User: The target is YeaC, an uncharacterized protein from Escherichia coli.

Target sequence: MNLDDIINSMMPEVYQRLSTAVELGKWPDGVALTEEQKENCLQLVMLWQARHNIEAQHMTIDTNGQMVMKSKQQLKEDFGISAKPIAMFK

Starting minibinder, 75 residues: SSEFEKAIEKLRNESREEINKLLDKYVRKLVEAMATIGDKKKKSKVLLRILRRLNRKVDRVIDKYERLAEKEAAQ

Computed backbone of the complex, before any changes:
């Protein structure tokens, strides 16, 4: 299995949803995870954490004195919604 | 203007809701494929296809938002 390609194609929001499903034991519509589904979710979660270990374990202060949550900030930038209607906000 | 800001916020909320629906759907598809497919090469190909399709659909929602926001700014 080419795990590098899989993890590189996963958005952080996919990882977050897998983590939440494992923690709650159920999907957003309330359907319970089977034990096999839970094991599979955990496998992906642990693989993601291993590849992104530096990002998951460090909350750092940037040059602006703010605590940085890189994956969430990257997703906001990917949406282009909160970071980039900048031409209007100048 | 206040009308522009309200229109942009409405577009953002619609885009976020659409993206959340895509994420909910495709994360479940991903886990179901992992449970169903035993062959490691086939599993890897299917998982990657699911993720790439999700990424393209999310990109399309963002592109649509950008076009609508630009149209709103031109008014």
């Amino acid at each position: 299995m080419n795990l590098d390609d899989i993890i590189n194609s996963m958005m952080p929001e996919v990882y977050q949803r897998l983590s939440t499903a494992v923690e709650l034991g159920k999907w957003p519509d309330g359907v319970a995870l089977t034990e096999e589904q839970k094991e599979n979710c955990l496998q992906l979660v642990m693989l993601w954490q291993a590849r992104h270990n530096i990002e998951a374990q460090h909350m750092t202060i940037d040059t602006n004195g703010q605590m940085v949550m890189k994956s969430k900030q990257q997703l906001k930038e990917d949406f282009g919604i909160s970071a980039k209607p900048i031409a209007m906000f100048k | 203007s206040s009308e522009f800001e309200k229109a942009i916020e409405k577009l953002r909320n619609e885009s976020r809701e659409e993206i959340n629906k895509l994420l909910d759907k495709y994360v479940r598809k991903l886990v179901e494929a992992m449970a169903t497919i035993g062959d490691k090469k086939k599993k890897s190909k299917v998982l990657l296809r699911i993720l790439r399709r999700l990424n393209r659909k999310v990109d399309r929602v963002i592109d649509k938002y950008e076009r609508l926001a630009e149209k709103e700014a031109a008014q």

What site does the binder occupy?

Reply: Its first helix lies across target residues that include Val14, Arg17, Leu18, Trp27 and Leu44, while its second covers the target's N-terminal stretch, from Met1 to Met11. All structures and binding effects here are computed, with none measured.

User: What is the expected effect of L30I, M34P and S44V on binding?

Reply: Little effect is expected, so the starting design remains the baseline. Binder Ile30 and Pro34 lose most of the old packing around target Asn40, Gln43 and Leu44, while binder Val44 keeps target Met1 and adds Ile6. Gains may offset losses, although proline usually strains a helix.

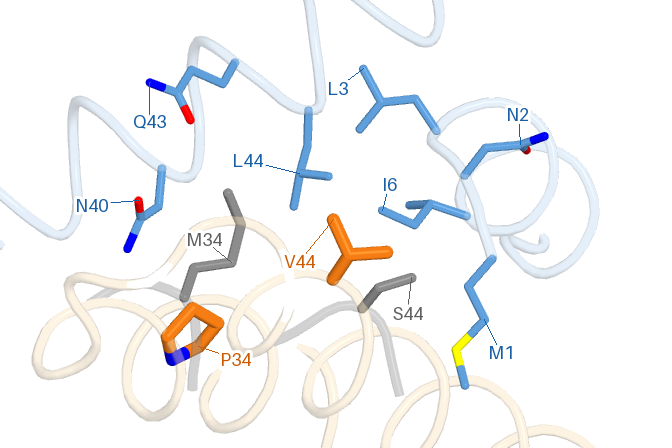
S44V and M34P are shown with target Met1, Ile6, Asn40, Gln43 and Leu44, with old side chains gray, new ones orange and target residues blue. Only one of the repeated predictions is pictured each time, with dashes for its possible hydrogen bonds; the text goes by what most predictions agree on, which may be fewer bonds.

User: Determine whether binding rises after E5M.

Reply: No, predicted binding stays flat, and the substitution is dropped. Neither side chain makes a lasting contact with the target, which probably explains why.

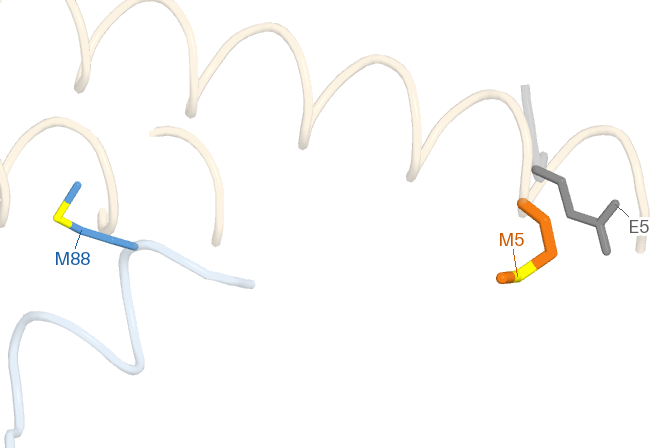
E5M is shown with target Met88.

User: Say what L23Y does to the interaction.

Reply: It tightens the modelled interaction, and this candidate becomes the baseline. Leucine rests against target Glu13 and Arg17; tyrosine keeps both and reaches Val14 as the pose shifts. Its broad ring plausibly covers more of the nonpolar surface formed by the valine and the stems of the two charged residues.

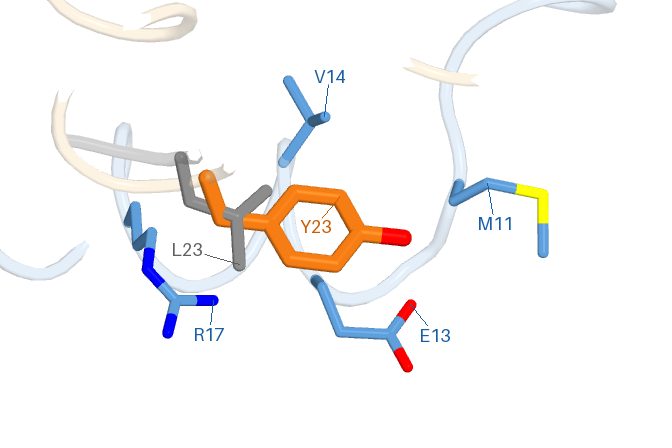
L23Y is shown with target Met11, Glu13, Val14 and Arg17.

User: Do S44L, K45R and L51N reduce affinity?

Reply: Yes, predicted affinity drops sharply, so the baseline stays. In its second helix, Ser44 meets target Met1, and Leu51 lies against target Ile6, Ser9 and Met10. The candidate cannot be placed reliably, leaving its contacts unknown, and no single substitution can be blamed.

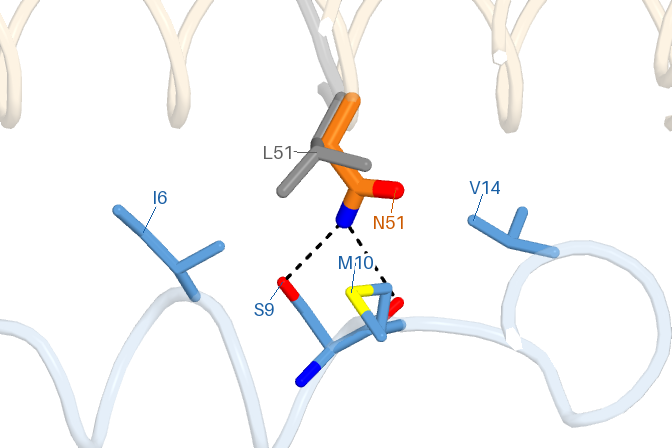
L51N is shown with target Ile6, Ser9, Met10 and Val14.

User: Where does K45R alone stand relative to the baseline?

Reply: Level with it in the predictions, so it is not kept. The lysine has no stable target partner, and arginine only grazes target Met1. The previous loss therefore probably involves S44L, L51N or the combination.

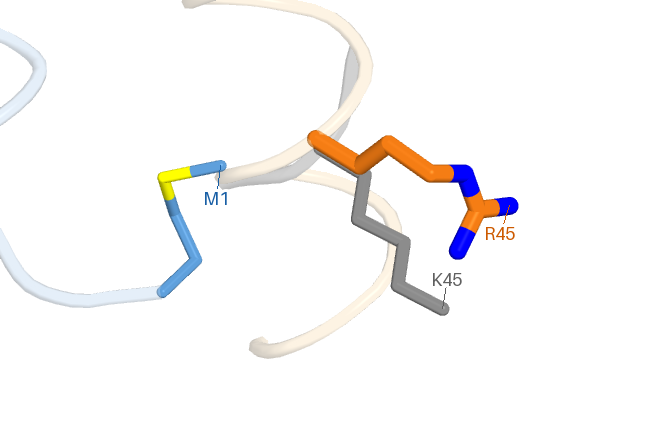
K45R is shown with target Met1.

User: What effect is expected from V31Y, M34S and A35D?

Reply: They are expected to diminish binding greatly and are discarded. Binder Val31 nestles among target Trp27, Gln37 and Cys41, binder Met34 covers target Asn40 and Leu44, and binder Ala35 meets target Glu36. No dependable pose emerges afterward. Tyrosine may crowd its niche, serine may sacrifice packing, and aspartate may repel the glutamate.

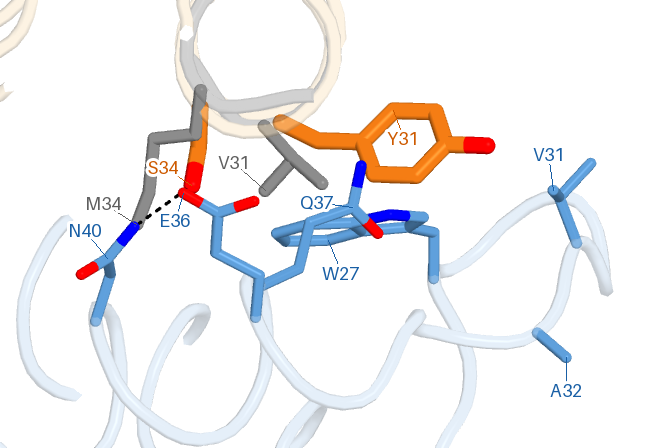
V31Y and M34S are shown with target Trp27, Glu36, Gln37 and Asn40, with the old binder laid onto the new pose.

User: Does binding rise after L68K?

Reply: No, it is predicted to stay flat, and the baseline is unchanged. Neither residue at this second-helix position steadily touches the target, so the added charge seems to matter little.

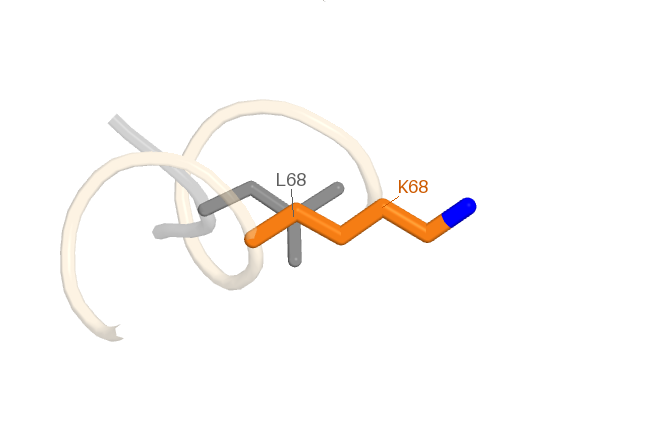
L68K is shown with no target residue close enough to draw.

User: What do N20F, V27D and R28L do to the interaction?

Reply: They loosen it severely in the model and are not kept. Binder Asn20 hydrogen-bonds to target Arg17, binder Val27 sits against target Val14, Arg17 and Leu18, and binder Arg28 forms a salt bridge with target Asp29. The new arrangement is uncertain, but removing those polar links while pushing a charge into a greasy patch could explain the loss.

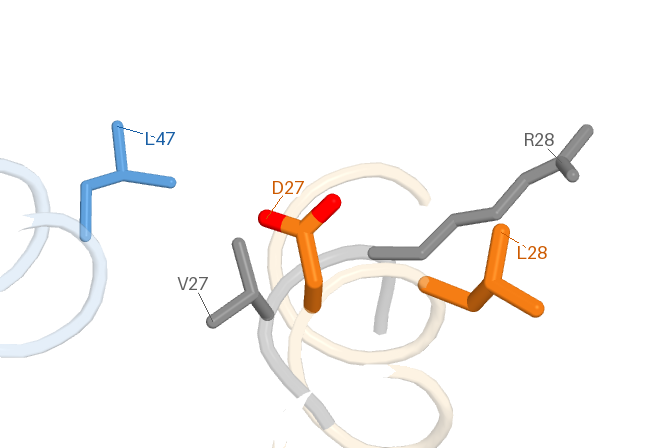
V27D and R28L are shown with target Leu47, with the old binder overlaid on the new pose.

User: Do N20P, Y23D and L48M reduce affinity?

Reply: Yes, computed affinity falls steeply, and the baseline stands. The old contacts include binder Asn20 and Tyr23 with target Arg17, and binder Leu48 with target Asp5; the new ones are unresolved. Proline could distort the first helix, while aspartate gives up the ring and may repel target Glu13.

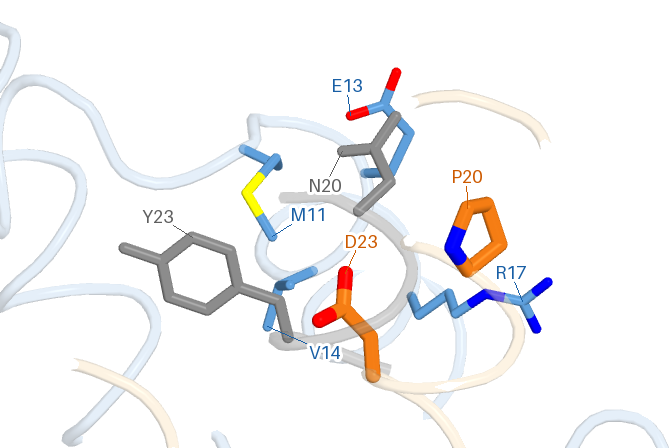
Y23D and N20P are shown with target Met11, Glu13, Val14 and Arg17, with the old binder laid onto the new pose.

User: Where does a candidate with I19K, Y23E and V27T stand?

Reply: Behind the baseline in predicted binding, so it is dropped. Binder Lys19 gains a hydrogen bond to the backbone of target Phe89. Binder Glu23 forms a salt bridge with target Arg17 but sits near the like charge of target Glu13. Both it and binder Thr27 lose target Val14, so repulsion and lost nonpolar packing may outweigh the new bonds.

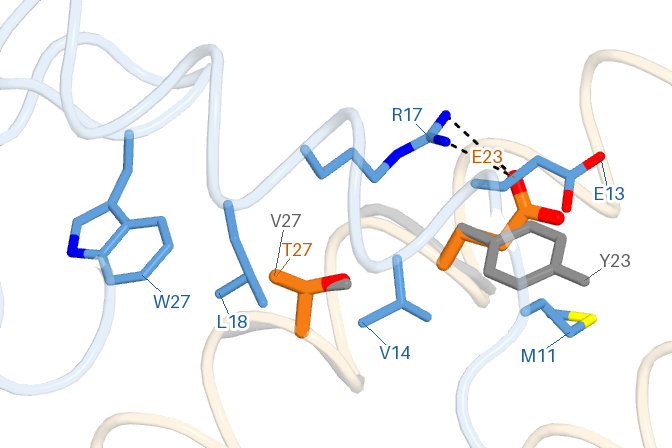
Y23E and V27T are shown with target Glu13, Val14, Arg17 and Leu18.

User: What is the expected effect of V27A, L51N and L54A?

Reply: They are expected to enhance binding, and all three enter the baseline. Binder Asn51 still lies against target Ser9 and Met10, and now hydrogen-bonds to Ser9 and the backbone of target Ile6, which leucine's side chain cannot do. Binder Ala27 retains only target Leu18. Target Met11 brushes binder Ala54 and gains packing from binder Tyr23 and Asn55. The hydrogen bonds may help, and smaller side chains may let the helices settle, but L51N also appears in an earlier, much poorer candidate, so context seems to matter.

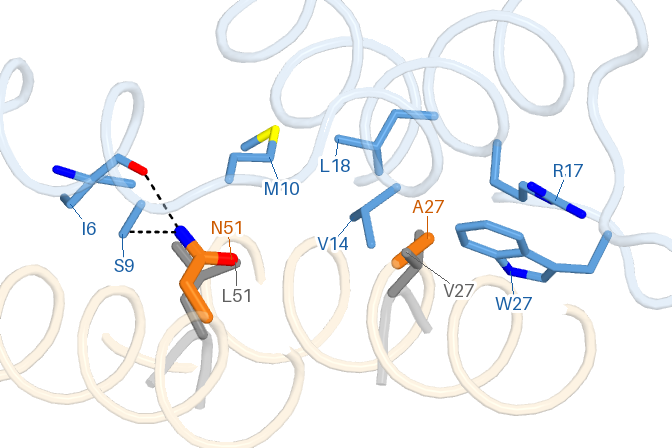
L51N and V27A are shown with target Ile6, Ser9, Met10, Val14 and Leu18.

User: Determine whether binding rises after D24H, V31L and A54M.

Reply: No, predicted binding falls a long way, and none is kept. Binder Asp24 pairs with target Arg17, binder Val31 fits beside target Trp27, and binder Ala54 skims target Met11. The candidate has no trustworthy pose. Losing the salt bridge and enlarging two side chains are plausible causes.

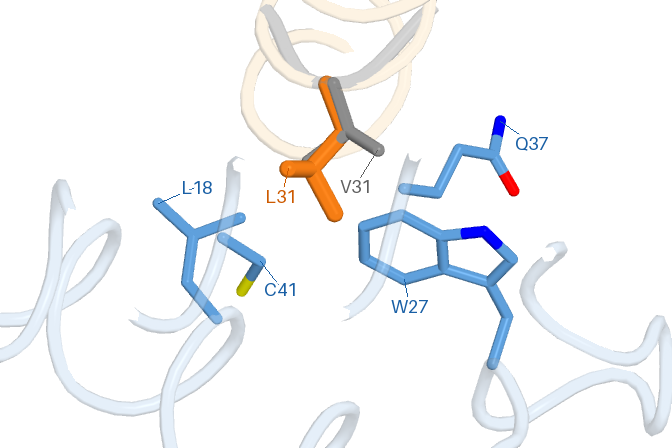
V31L is shown with target Leu18, Trp27, Gln37 and Cys41, with the old binder overlaid on the new pose.

User: Say what K43L does to the interaction.

Reply: Nothing notable; the modelled interaction holds, and lysine stays. Both side chains lean on target Met1, suggesting that lysine's hydrocarbon stem serves as well as leucine.

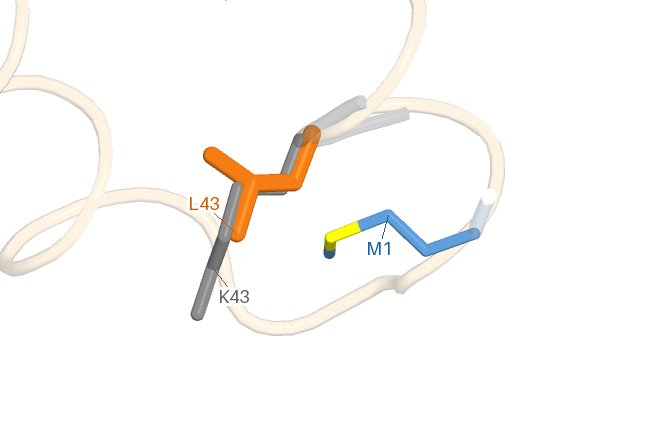
K43L is shown with target Met1.

User: Do N20S, Y23E and N51L reduce affinity?

Reply: Yes, predicted affinity decreases greatly, so the baseline remains. No reliable placement is found. Serine may be too short for binder Asn20's bond to target Arg17, glutamate replaces the ring beside target Glu13, and leucine cannot reproduce binder Asn51's hydrogen bonds. Their shares of the loss cannot be separated.

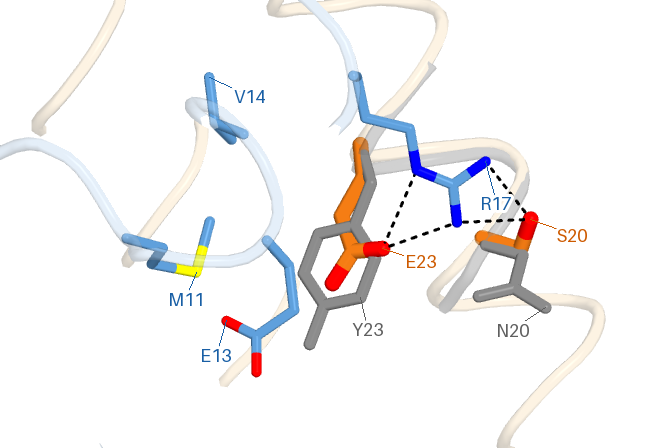
Y23E and N20S are shown with target Met11, Glu13, Val14 and Arg17.

User: Where do I8L, N55Q and A69M leave the binder?

Reply: Level with the baseline in computed binding, so they are not adopted. Binder Gln55 preserves asparagine's hydrogen bond to the backbone of target Ser9 and its contact with target Met11, suggesting either amide fits. Binder position 8 loses a marginal contact, and position 69 trades target Phe89 for Ile81.

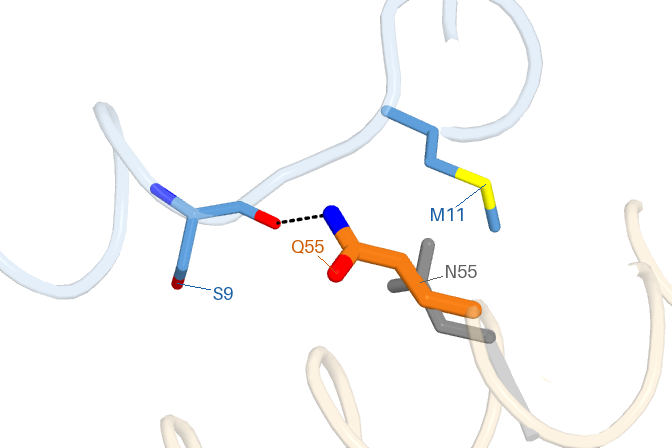
N55Q is shown with target Ser9 and Met11, with the old binder laid onto the new pose.

User: What effect is expected from K29L, A35G and L68K?

Reply: They are expected to enhance binding slightly, making this the baseline. Binder positions 29 and 68 have no steady target partner before or after. Alanine at 35 rests on target Glu36, whereas glycine only skims Glu36 and Asn40, and neighbouring binder Met34 gains target Gln43. Removing the methyl group may permit a small adjustment, though its effect is not isolated.

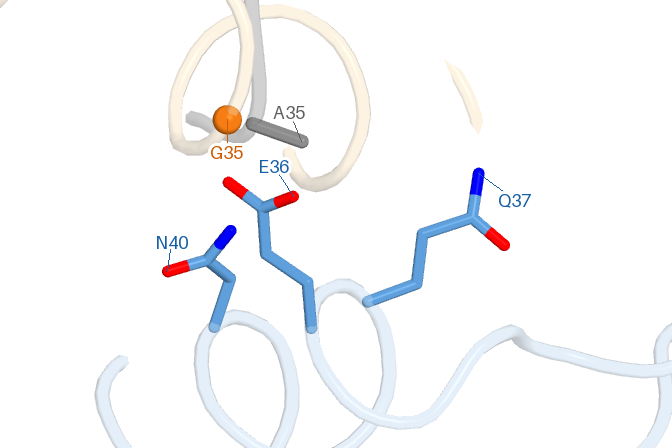
A35G is shown with target Glu36, Gln37 and Asn40.

User: Does binding rise after V58M, Y65W and A69V?

Reply: No, it is predicted to fall sharply, and the candidate is set aside. Binder position 58 still touches target Met11, position 65 still lacks a stable contact, and position 69 loses target Phe89. Binder Tyr23 also slips off target Val14. These changes do not readily explain so large a drop.

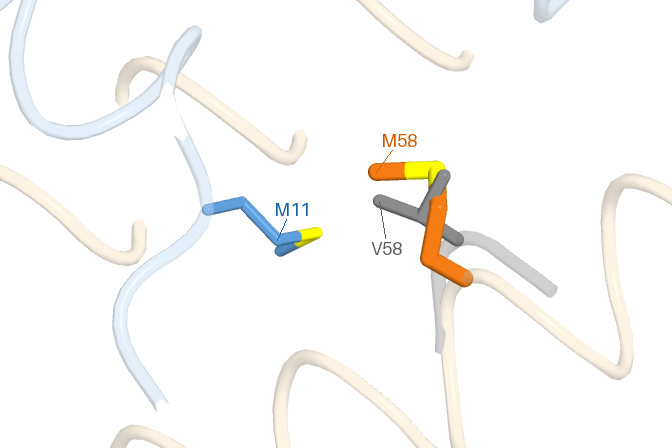
V58M is shown with target Met11, with the old binder overlaid on the new pose.

User: What do D24V, L47Y and N51Q do to the interaction?

Reply: They greatly loosen the predicted interaction and are not kept. The candidate's position on the target is unclear. Valine cannot replace binder Asp24's salt bridge to target Arg17, tyrosine may crowd target Ile6 where leucine fits, and glutamine may be too long for binder Asn51's hydrogen bonds.

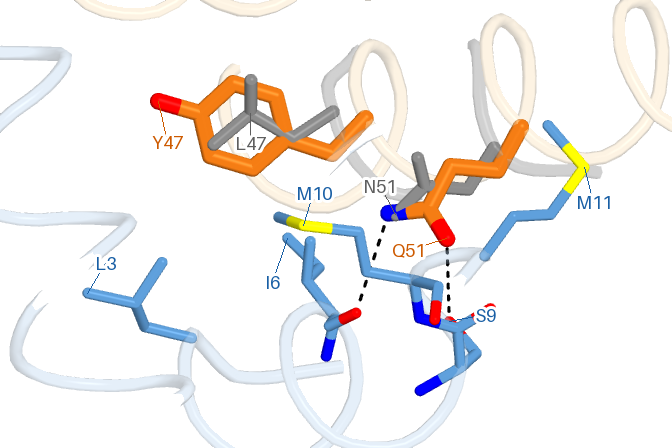
N51Q and L47Y are shown with target Leu3, Ile6, Ser9, Met10 and Met11.

User: Which design is best overall?

Reply: The one carrying L23Y, V27A, K29L, A35G, L51N, L54A and L68K. It is predicted to bind far better than the start, with a confidently modelled interface.

Final sequence: SSEFEKAIEKLRNESREEINKLYDKYARLLVEAMGTIGDKKKKSKVLLRINRRANRKVDRVIDKYERKAEKEAAQ

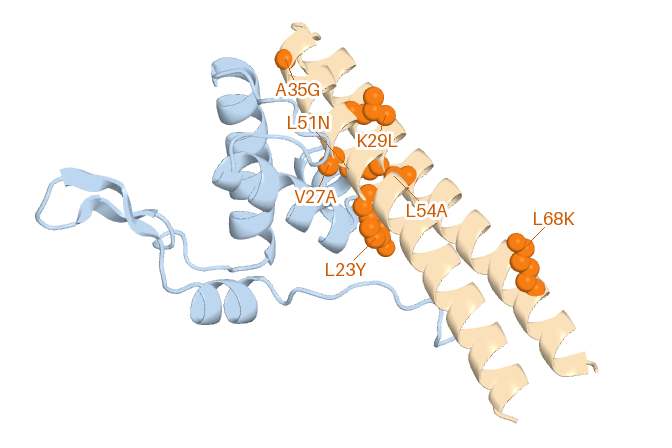
The final complex has the target in pale blue and the binder in pale orange, with side chains that differ from the start as orange spheres.

User: What does this target want from a binder?

Reply: On the binder's first helix, the predictions favor an aromatic ring at 23 over target Met11, Glu13, Val14 and Arg17; tyrosine there is the only gain traced to a single substitution. They also favor compact nonpolar side chains at 27 and 31, facing target Leu18 and Trp27. Around these, binder Asn20 and Asp24 hold target Arg17, binder Arg28 pairs with target Asp29, and binder Met34 covers target Leu44.

On the second helix, they favor amides at 51 and 55 for hydrogen bonds around target Ser9, with Asn51 favored in the company of alanines at 27 and 54. Binder Leu47 and Val58 supply nonpolar packing against target Ile6 and Met11.

The predictions argue against acidic residues at binder positions 23 and 27, extra bulk at 31, and removing the partners of target Arg17, though that evidence comes from combined substitutions. The single substitutions at binder positions 5, 43, 45 and 68 make little predicted difference.